The target is a toxin, or possibly one domain of it.

Target sequence: MNDYEKLVSSIQKDVTVLEIDLYNQTGCYGLYRNGKIYIEKTLSTRQKKNILAEEYGHYQTSVGTILNQNCTENRKQELKARNVALEQLVTLDDLIRCSEAGLSNHYSCAEFLEIDVETLKNVITYYRQKYGATYLYKGRIFEFRDYSVMVLNTGLT

Starting minibinder sequence: SEEEEGLTEEEKEELRQIRLAAALKRVKKFIREYAKEKGASKKRTERILAFMEKAVIPFDEAVAKAEKEGKDDYFFPVPFNN

Predicted starting complex, target first:
């Protein structure tokens, strides 16, 4: 089971995911509507994973009705959805796994995580913004830079 | 990185040293506080601090090298050790 299939299995506990000929019918590659996520079936597995995370972020941030208010409120919902998508794509535990595997560059880490390098850089930037330059998690110290991270295992539980 | 455009090589190195010192100070503070919380001995805490310094310095050097070479995607995980 690839990473996309694992993500679908996890998400389908909460929301129906359907792969259909979406683009020809709608002009969209992904759509969240009426409690369902639709994904264009012809996309690559990596593209489907990215879109699924984005649409699931819309679900998670819109439990209840997304009201069509002013642009500022709509932007807050979009930003929340994107941040949730980044956390779904790469967790702190995933970064620990990259460290444990001895991976030392964005390319090898992105390939291990089955995402593109730009997404990985965005995730690292997001976590620095969220937790600050230094963050303690599961006995590891994360030292974030703009697009880089060091994971230091303290050996303390 | 564009913030360093127009700086001499000496000025870039000075800024790198300031960044490194700040990083070491933050990481040492986190380690001392966490080790105290976990009840680690002073000796164990000093061993962790020594290990951390040996990890942070090469990490900062690697990040600086990648920035100088126009590679902003360096990722330097520290391997597990005892």
């Amino acid at each position: 089971m690839n990473d996309y299939e694992k993500l679908v299995s996890s998400i389908q506990k909460d929301v129906t995911v359907l792969e259909i000929d979406l683009y020809n019918q709608t002009g969209c590659y992904g759509l969240y509507r009426n409690g369902k996520i639709y994904i264009e079936k012809t996309l690559s597995t990596r593209q489907k994973k990215n879109i699924l995370a984005e649409e699931y972020g819309h679900y998670q941030t819109s439990v209840g009705t997304i009201l069509n208010q002013n642009c500022t409120e709509n932007r807050k919902q979009e930003l929340k959805a994107r941040n949730v998508a980044l956390e779904q794509l790469v967790t702190l535990d995933d970064l620990i796994r990259c460290s444990e595997a001895g991976l030392s560059n964005h390319y090898s880490c992105a390939e291990f995580l089955e995402i593109d390098v730009e997404t990985l850089k965005n995730v690292i930037t997001y976590y620095r913004q969220k937790y600050g330059a230094t963050y303690l998690y599961k006995g590891r110290i994360f030292e974030f830079r703009d697009y880089s991270v060091m994971v230091l295992n303290t050996g303390l539980t | 990185s564009e913030e360093e455009e127009g700086l001499t090589e000496e000025e870039k190195e000075e800024l790198r040293q300031i960044r490194l010192a700040a990083a070491l100070k933050r990481v040492k503070k986190f380690i001392r506080e966490y080790a105290k919380e976990k009840g680690a001995s002073k000796k164990r805490t000093e061993r962790i601090l020594a290990f951390m310094e040996k990890a942070v310095i090469p990490f900062d050097e690697a990040v600086a090298k990648a920035e100088k070479e126009g590679k902003d995607d360096y990722f330097f995980p520290v391997p597990f050790n005892n």

All structures and binding outcomes described here are predicted, and none has been measured.

The first candidate carries R44V. In the binder's second helix, Arg44 hydrogen-bonds to the backbone of target Gly155 and rests against Leu156. The predicted result is that binding holds steady. Valine loses the bond and only grazes Leu156, suggesting that these contacts contribute little. The starting design remains the template, the running best on which each candidate is built.

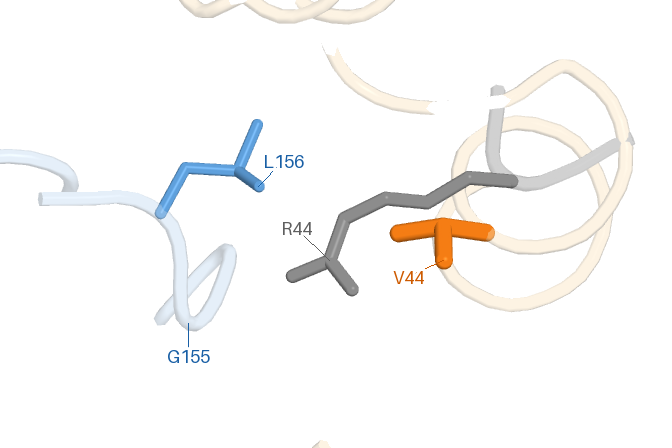
R44V beside target Gly155 and Leu156, with the old side chain gray, the new one orange and target residues blue. In every panel, a dashed line is a polar contact in that particular model; a bond that most other predictions lack is treated as absent in the text.

F30L replaces a first-helix phenylalanine that lies against target Thr134. With this swap, the complex is expected to form more readily. Leu30 reaches target Tyr135 and Ile141 as well as Thr134, perhaps because a branched side chain fits this strand surface better than a flat ring. This candidate becomes the template.

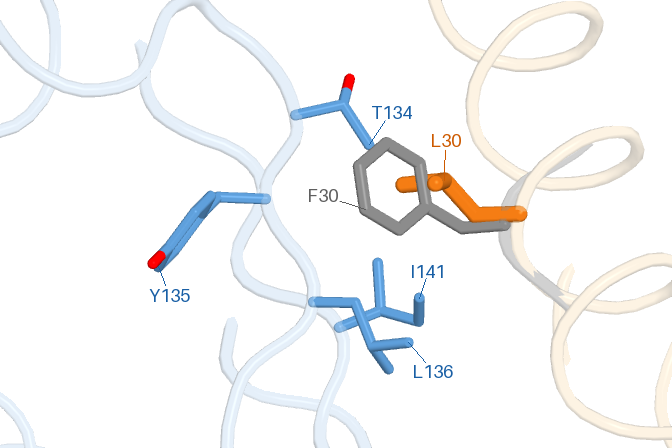
F30L with target Thr134, Tyr135, Leu136 and Ile141.

I48M/F59I alters the second helix, where Ile48 touches target Thr154 and Leu156, and Phe59 spans target Glu143, Arg145, Ser148, Val149 and Met150. Modelling suggests that the pair severely hinders recognition of the target. Met48 keeps the same partners, but Ile59 retains only Met150, and the binder shifts position. Loss of the broad ring is the likely cause, although the swaps are not separated here. Neither is kept.

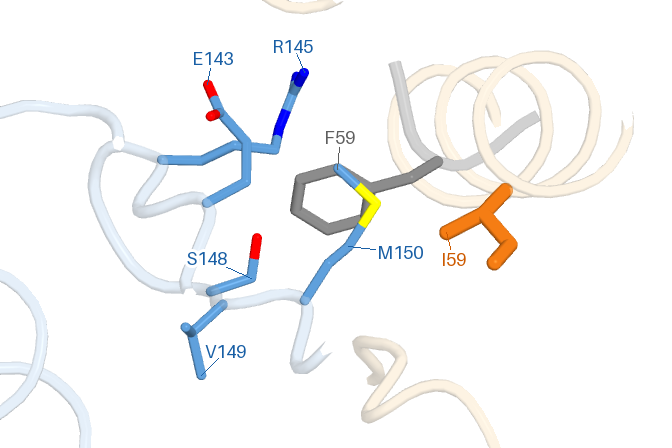
F59I with target Glu143, Arg145 and Ser148 to Met150.

Y74V changes a loop residue whose backbone hydrogen-bonds to target Ser148. Predicted binding stays about level. The binder repositions, with Val74 contacting target Asn105 and His106 and bonding to both through its backbone, while binder Phe75 and Val78 lose contacts. Gains and losses may cancel, and the template is unchanged.

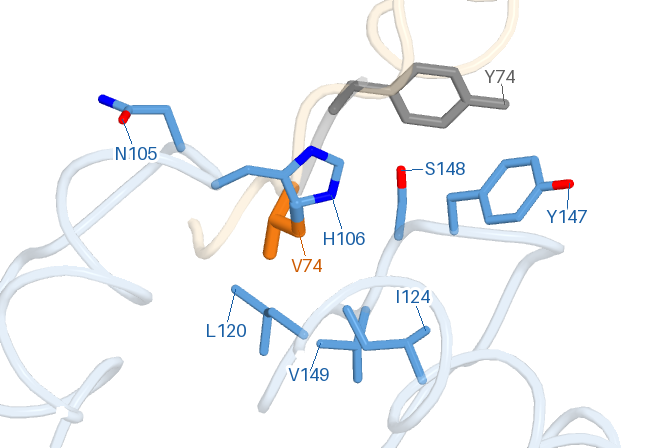
Y74V with target Asn105, His106 and Ser148.

M52A shortens a second-helix methionine that leans on target Leu152. If the binder takes this swap, its complex is predicted to form more readily. Ala52 scarcely reaches Leu152, and binder Val78 loses its contact with that residue, so the contacts do not explain the gain. M52A joins F30L in the template.

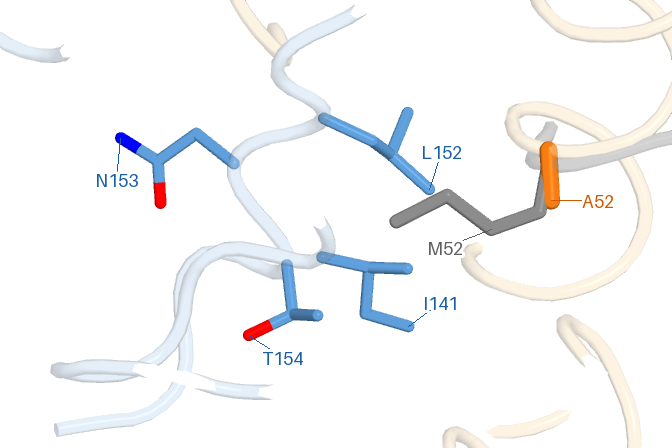
M52A with target Ile141 and Leu152 to Thr154.

F59M replaces the ring that covers target Glu143, Arg145 and Ser148 to Met150. The model indicates poorer recognition, and the swap is dropped. Met59 touches only Met150, as isoleucine did, which suggests that this patch needs aromatic breadth as well as hydrophobicity.

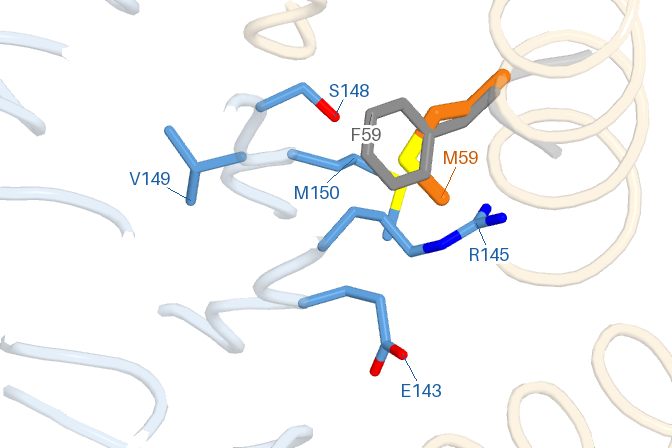
F59M with target Glu143, Arg145 and Ser148 to Met150.

In A52Y/F80N, the original alanine just brushes target Leu152, and loop residue Phe80 has no stable partner. Computed binding deteriorates. Tyr52 meets target Ile141, Glu143 and Leu152 and hydrogen-bonds to Glu143, while Asn80 has no lasting contact and binder Arg26 loses its hold on target Thr134. Bulk at position 52 may disturb the neighbouring helix, though F80N could also contribute. The template stands.

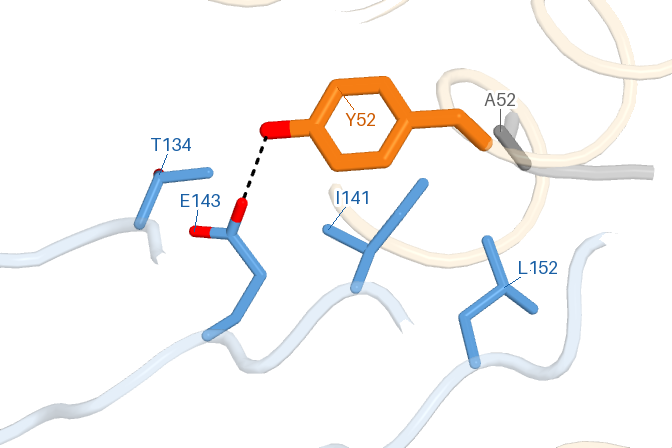
A52Y with target Thr134, Ile141, Glu143 and Leu152.

I31Y/F75Q changes first-helix Ile31, which sits on target Ile141, and strand residue Phe75, which here skims target Ser104 and Val149. The complex is expected to form less readily, so neither swap is retained. Tyr31 adds target Thr154 as binder Ile48 loses it, and Gln75 makes only glancing contacts. Crowding between the helices is plausible, but neither swap is tested alone.

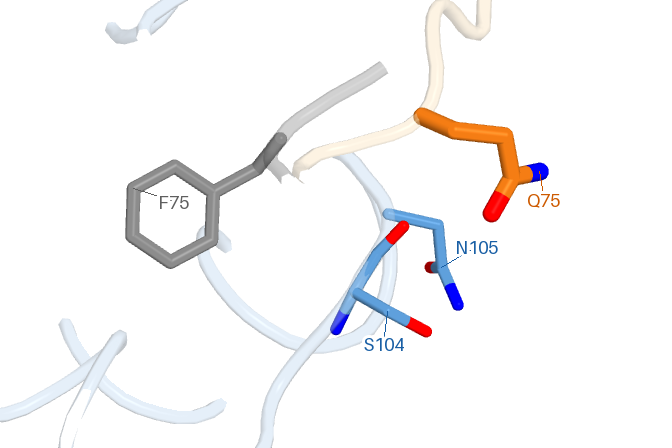
F75Q with target Ser104 and Asn105.

Y74V/F75S replaces Tyr74, now against target Asn105, together with the lightly engaged Phe75. Modelling suggests little effect on recognition. Val74 touches target Asn105 and His106, and Ser75 pairs its backbone with that of target Val149, possibly compensating for the lost ring. The template stays as it is.

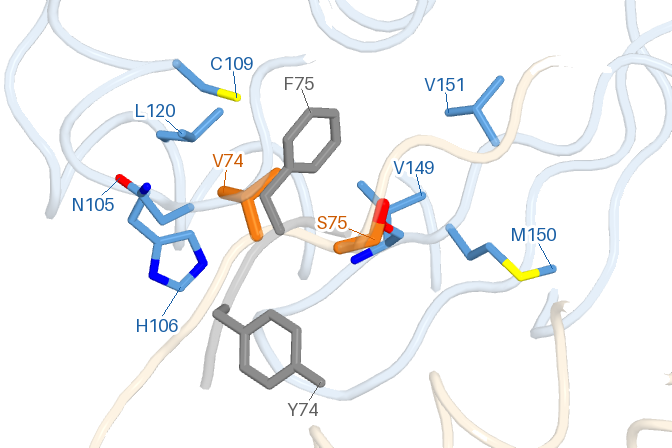
Y74V/F75S with target Asn105, His106, Cys109 and Val149.

I31L/Y34T alters the first helix, where Ile31 contacts target Ile141, and Tyr34 lies across target Leu136, Gly139 and Leu156, bonding to the Leu156 backbone. The prediction is weaker binding. Leu31 keeps Ile141 and adds target Thr154, which binder Ile48 again loses, while Thr34 merely rests on Leu156. Threonine may be too short for this site, but either swap could be responsible. Both are set aside.

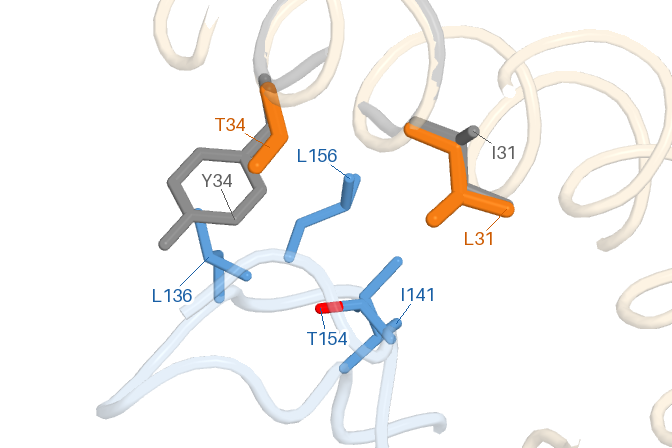
I31L/Y34T with target Leu136, Ile141, Thr154 and Leu156.

Y74V alone, now in the template containing M52A, removes the tyrosine that touches target Asn105. The complex is predicted to form about as readily as before. Val74 contacts target His106 and Ile124 and bonds to His106 through its own backbone, apparently an even exchange. The template keeps Tyr74.

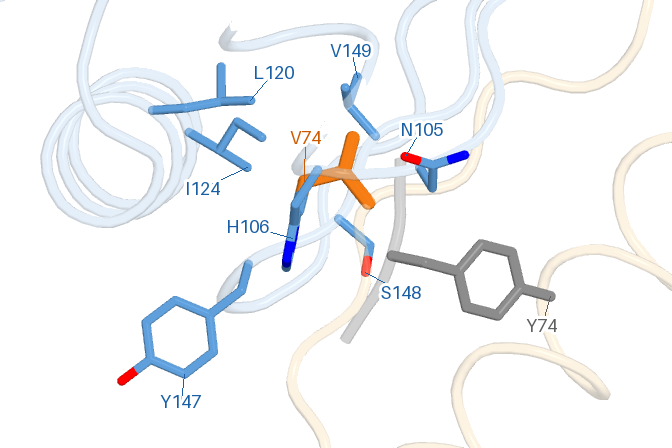
Y74V with target Asn105, His106 and Ile124.

Y74K puts a positive charge in place of the same tyrosine beside target Asn105. Modelled recognition is essentially unaffected, and the swap is not adopted. Lys74 engages target His106 only through a main-chain hydrogen bond, which suggests that the side chain matters little.

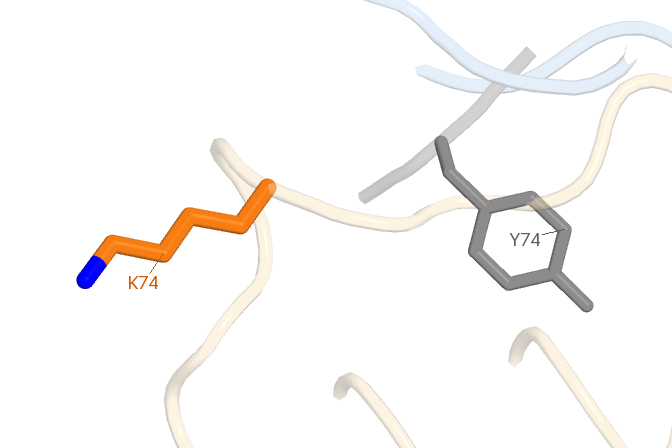
Y74K, with no target residue near enough to be drawn.

P77F replaces a strand proline in faint contact with target Ser99, Val149 and Val151. Computed binding holds steady. Phe77 only brushes target Val149, Met150 and Val151, so the larger ring seems to find no pocket to fill. Proline stays in the template.

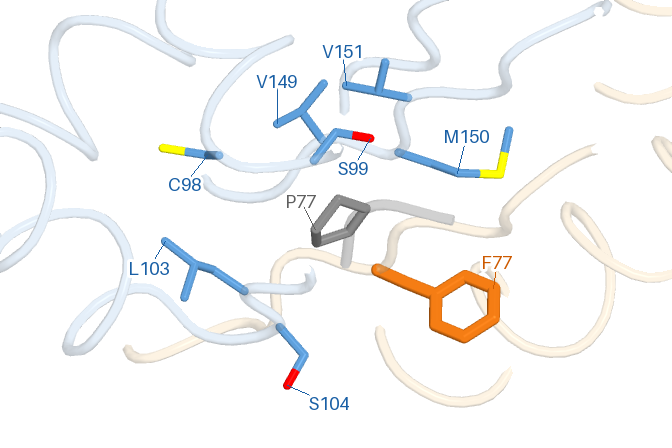
P77F with target Ser99 and Val149 to Val151.

Y74L exchanges the tyrosine on target Asn105 for an aliphatic residue. With leucine, the complex is expected to form about as readily. Leu74 sits loosely among target Ser104 to His106, Tyr147 and Ser148, again consistent with a tolerant position. The template is unchanged.

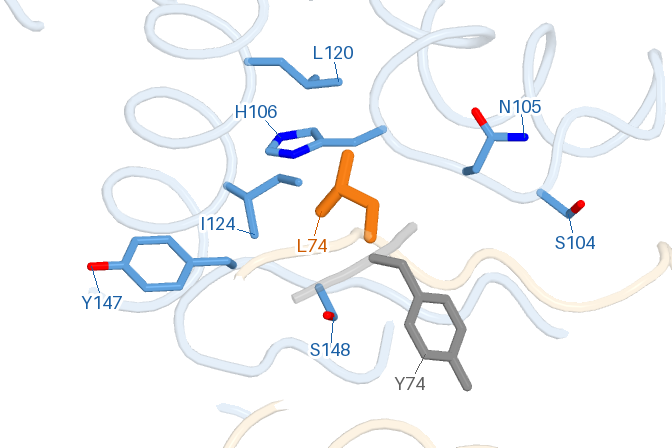
Y74L with target Ser104 to His106, Tyr147 and Ser148.

Y34R/Y74V replaces Tyr34, which contacts target Leu136, Gly139 and Leu156, and Tyr74, which contacts target Asn105. The model suggests that the pair enhances recognition. Arg34 keeps Leu136 and Leu156 and hydrogen-bonds to the backbones of target Leu156 and Thr157. The Val74 backbone bonds to target Ser148 and Val149. Since Y74V alone is neutral in this template, the gain probably comes from arginine, by itself or with valine. Its long stem and hydrogen-bond donors appear to suit the target's C-terminal end. Both swaps enter the template.

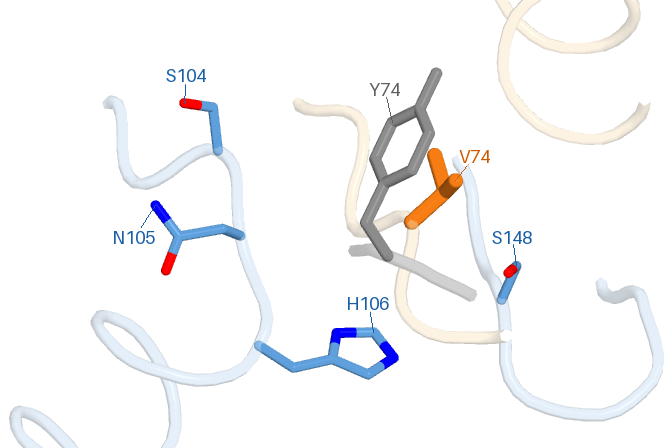
Y74V with target Ser104, Asn105, His106 and Ser148.

F76P changes a strand residue that pairs its backbone with target Val149 and Val151 and lies against Met150. Predicted binding deteriorates. Pro76 only grazes target Ser104, Val149 and Met150, and binder Val74 also loses its bond to Val149. Proline lacks an amide hydrogen and restricts the backbone, which likely breaks the strand pairing. The swap is rejected.

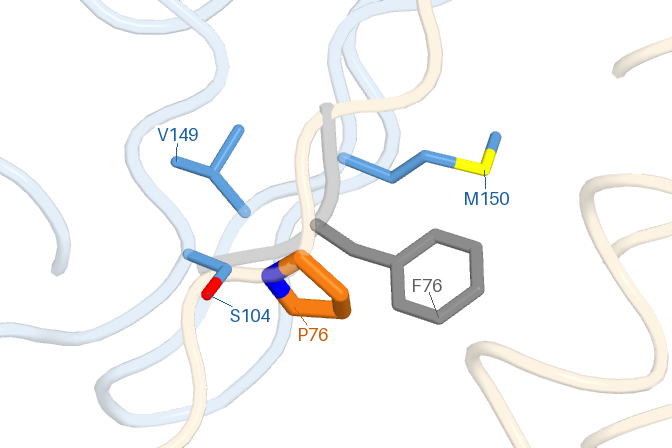
F76P with target Ser104, Val149 and Met150.

The best design in the series carries F30L/Y34R/M52A/Y74V. Its predicted binding is far better than that of the starting design, and its interface is modelled with confidence.

Final sequence: SEEEEGLTEEEKEELRQIRLAAALKRVKKLIRERAKEKGASKKRTERILAFAEKAVIPFDEAVAKAEKEGKDDVFFPVPFNN

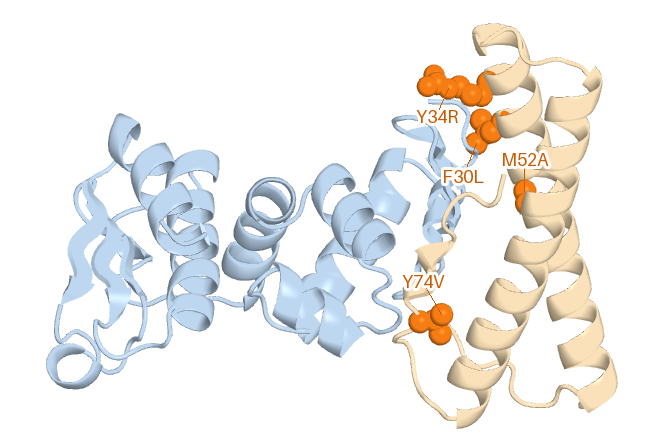
The whole final complex, with the target pale blue, the binder pale orange and side chains that differ from the start as orange spheres.

The predictions favour a binder that covers the target's strands with two helices and pairs a short strand of its own with target Val149 to Asn153. On the first helix, they favour leucine at position 30 against target Thr134 and Tyr135 and, at least alongside Val74, arginine at 34 to reach the backbone of target Leu156 and Thr157. Aliphatic binder residues Val27 and Ile31 cover target Ile141. On the second helix, they favour a small residue at 52 facing target Leu152 and a phenylalanine ring at 59 spanning target Glu143, Arg145 and Ser148 to Met150. Position 76 appears to need a backbone able to pair as a strand. Modelled salt bridges link binder Arg26, Asp60 and Asp72 to target Glu143, Arg145 and Lys121, respectively, though no swap tests them.

Binder position 74 accepts varied side chains, and positions 44 and 77 each tolerate the one replacement tried. The predictions disfavour isoleucine or methionine at 59 and proline at 76. Less certainly, because the evidence comes from paired swaps, they also disfavour a bulky residue at 52, a short one at 34 and replacement of Ile31.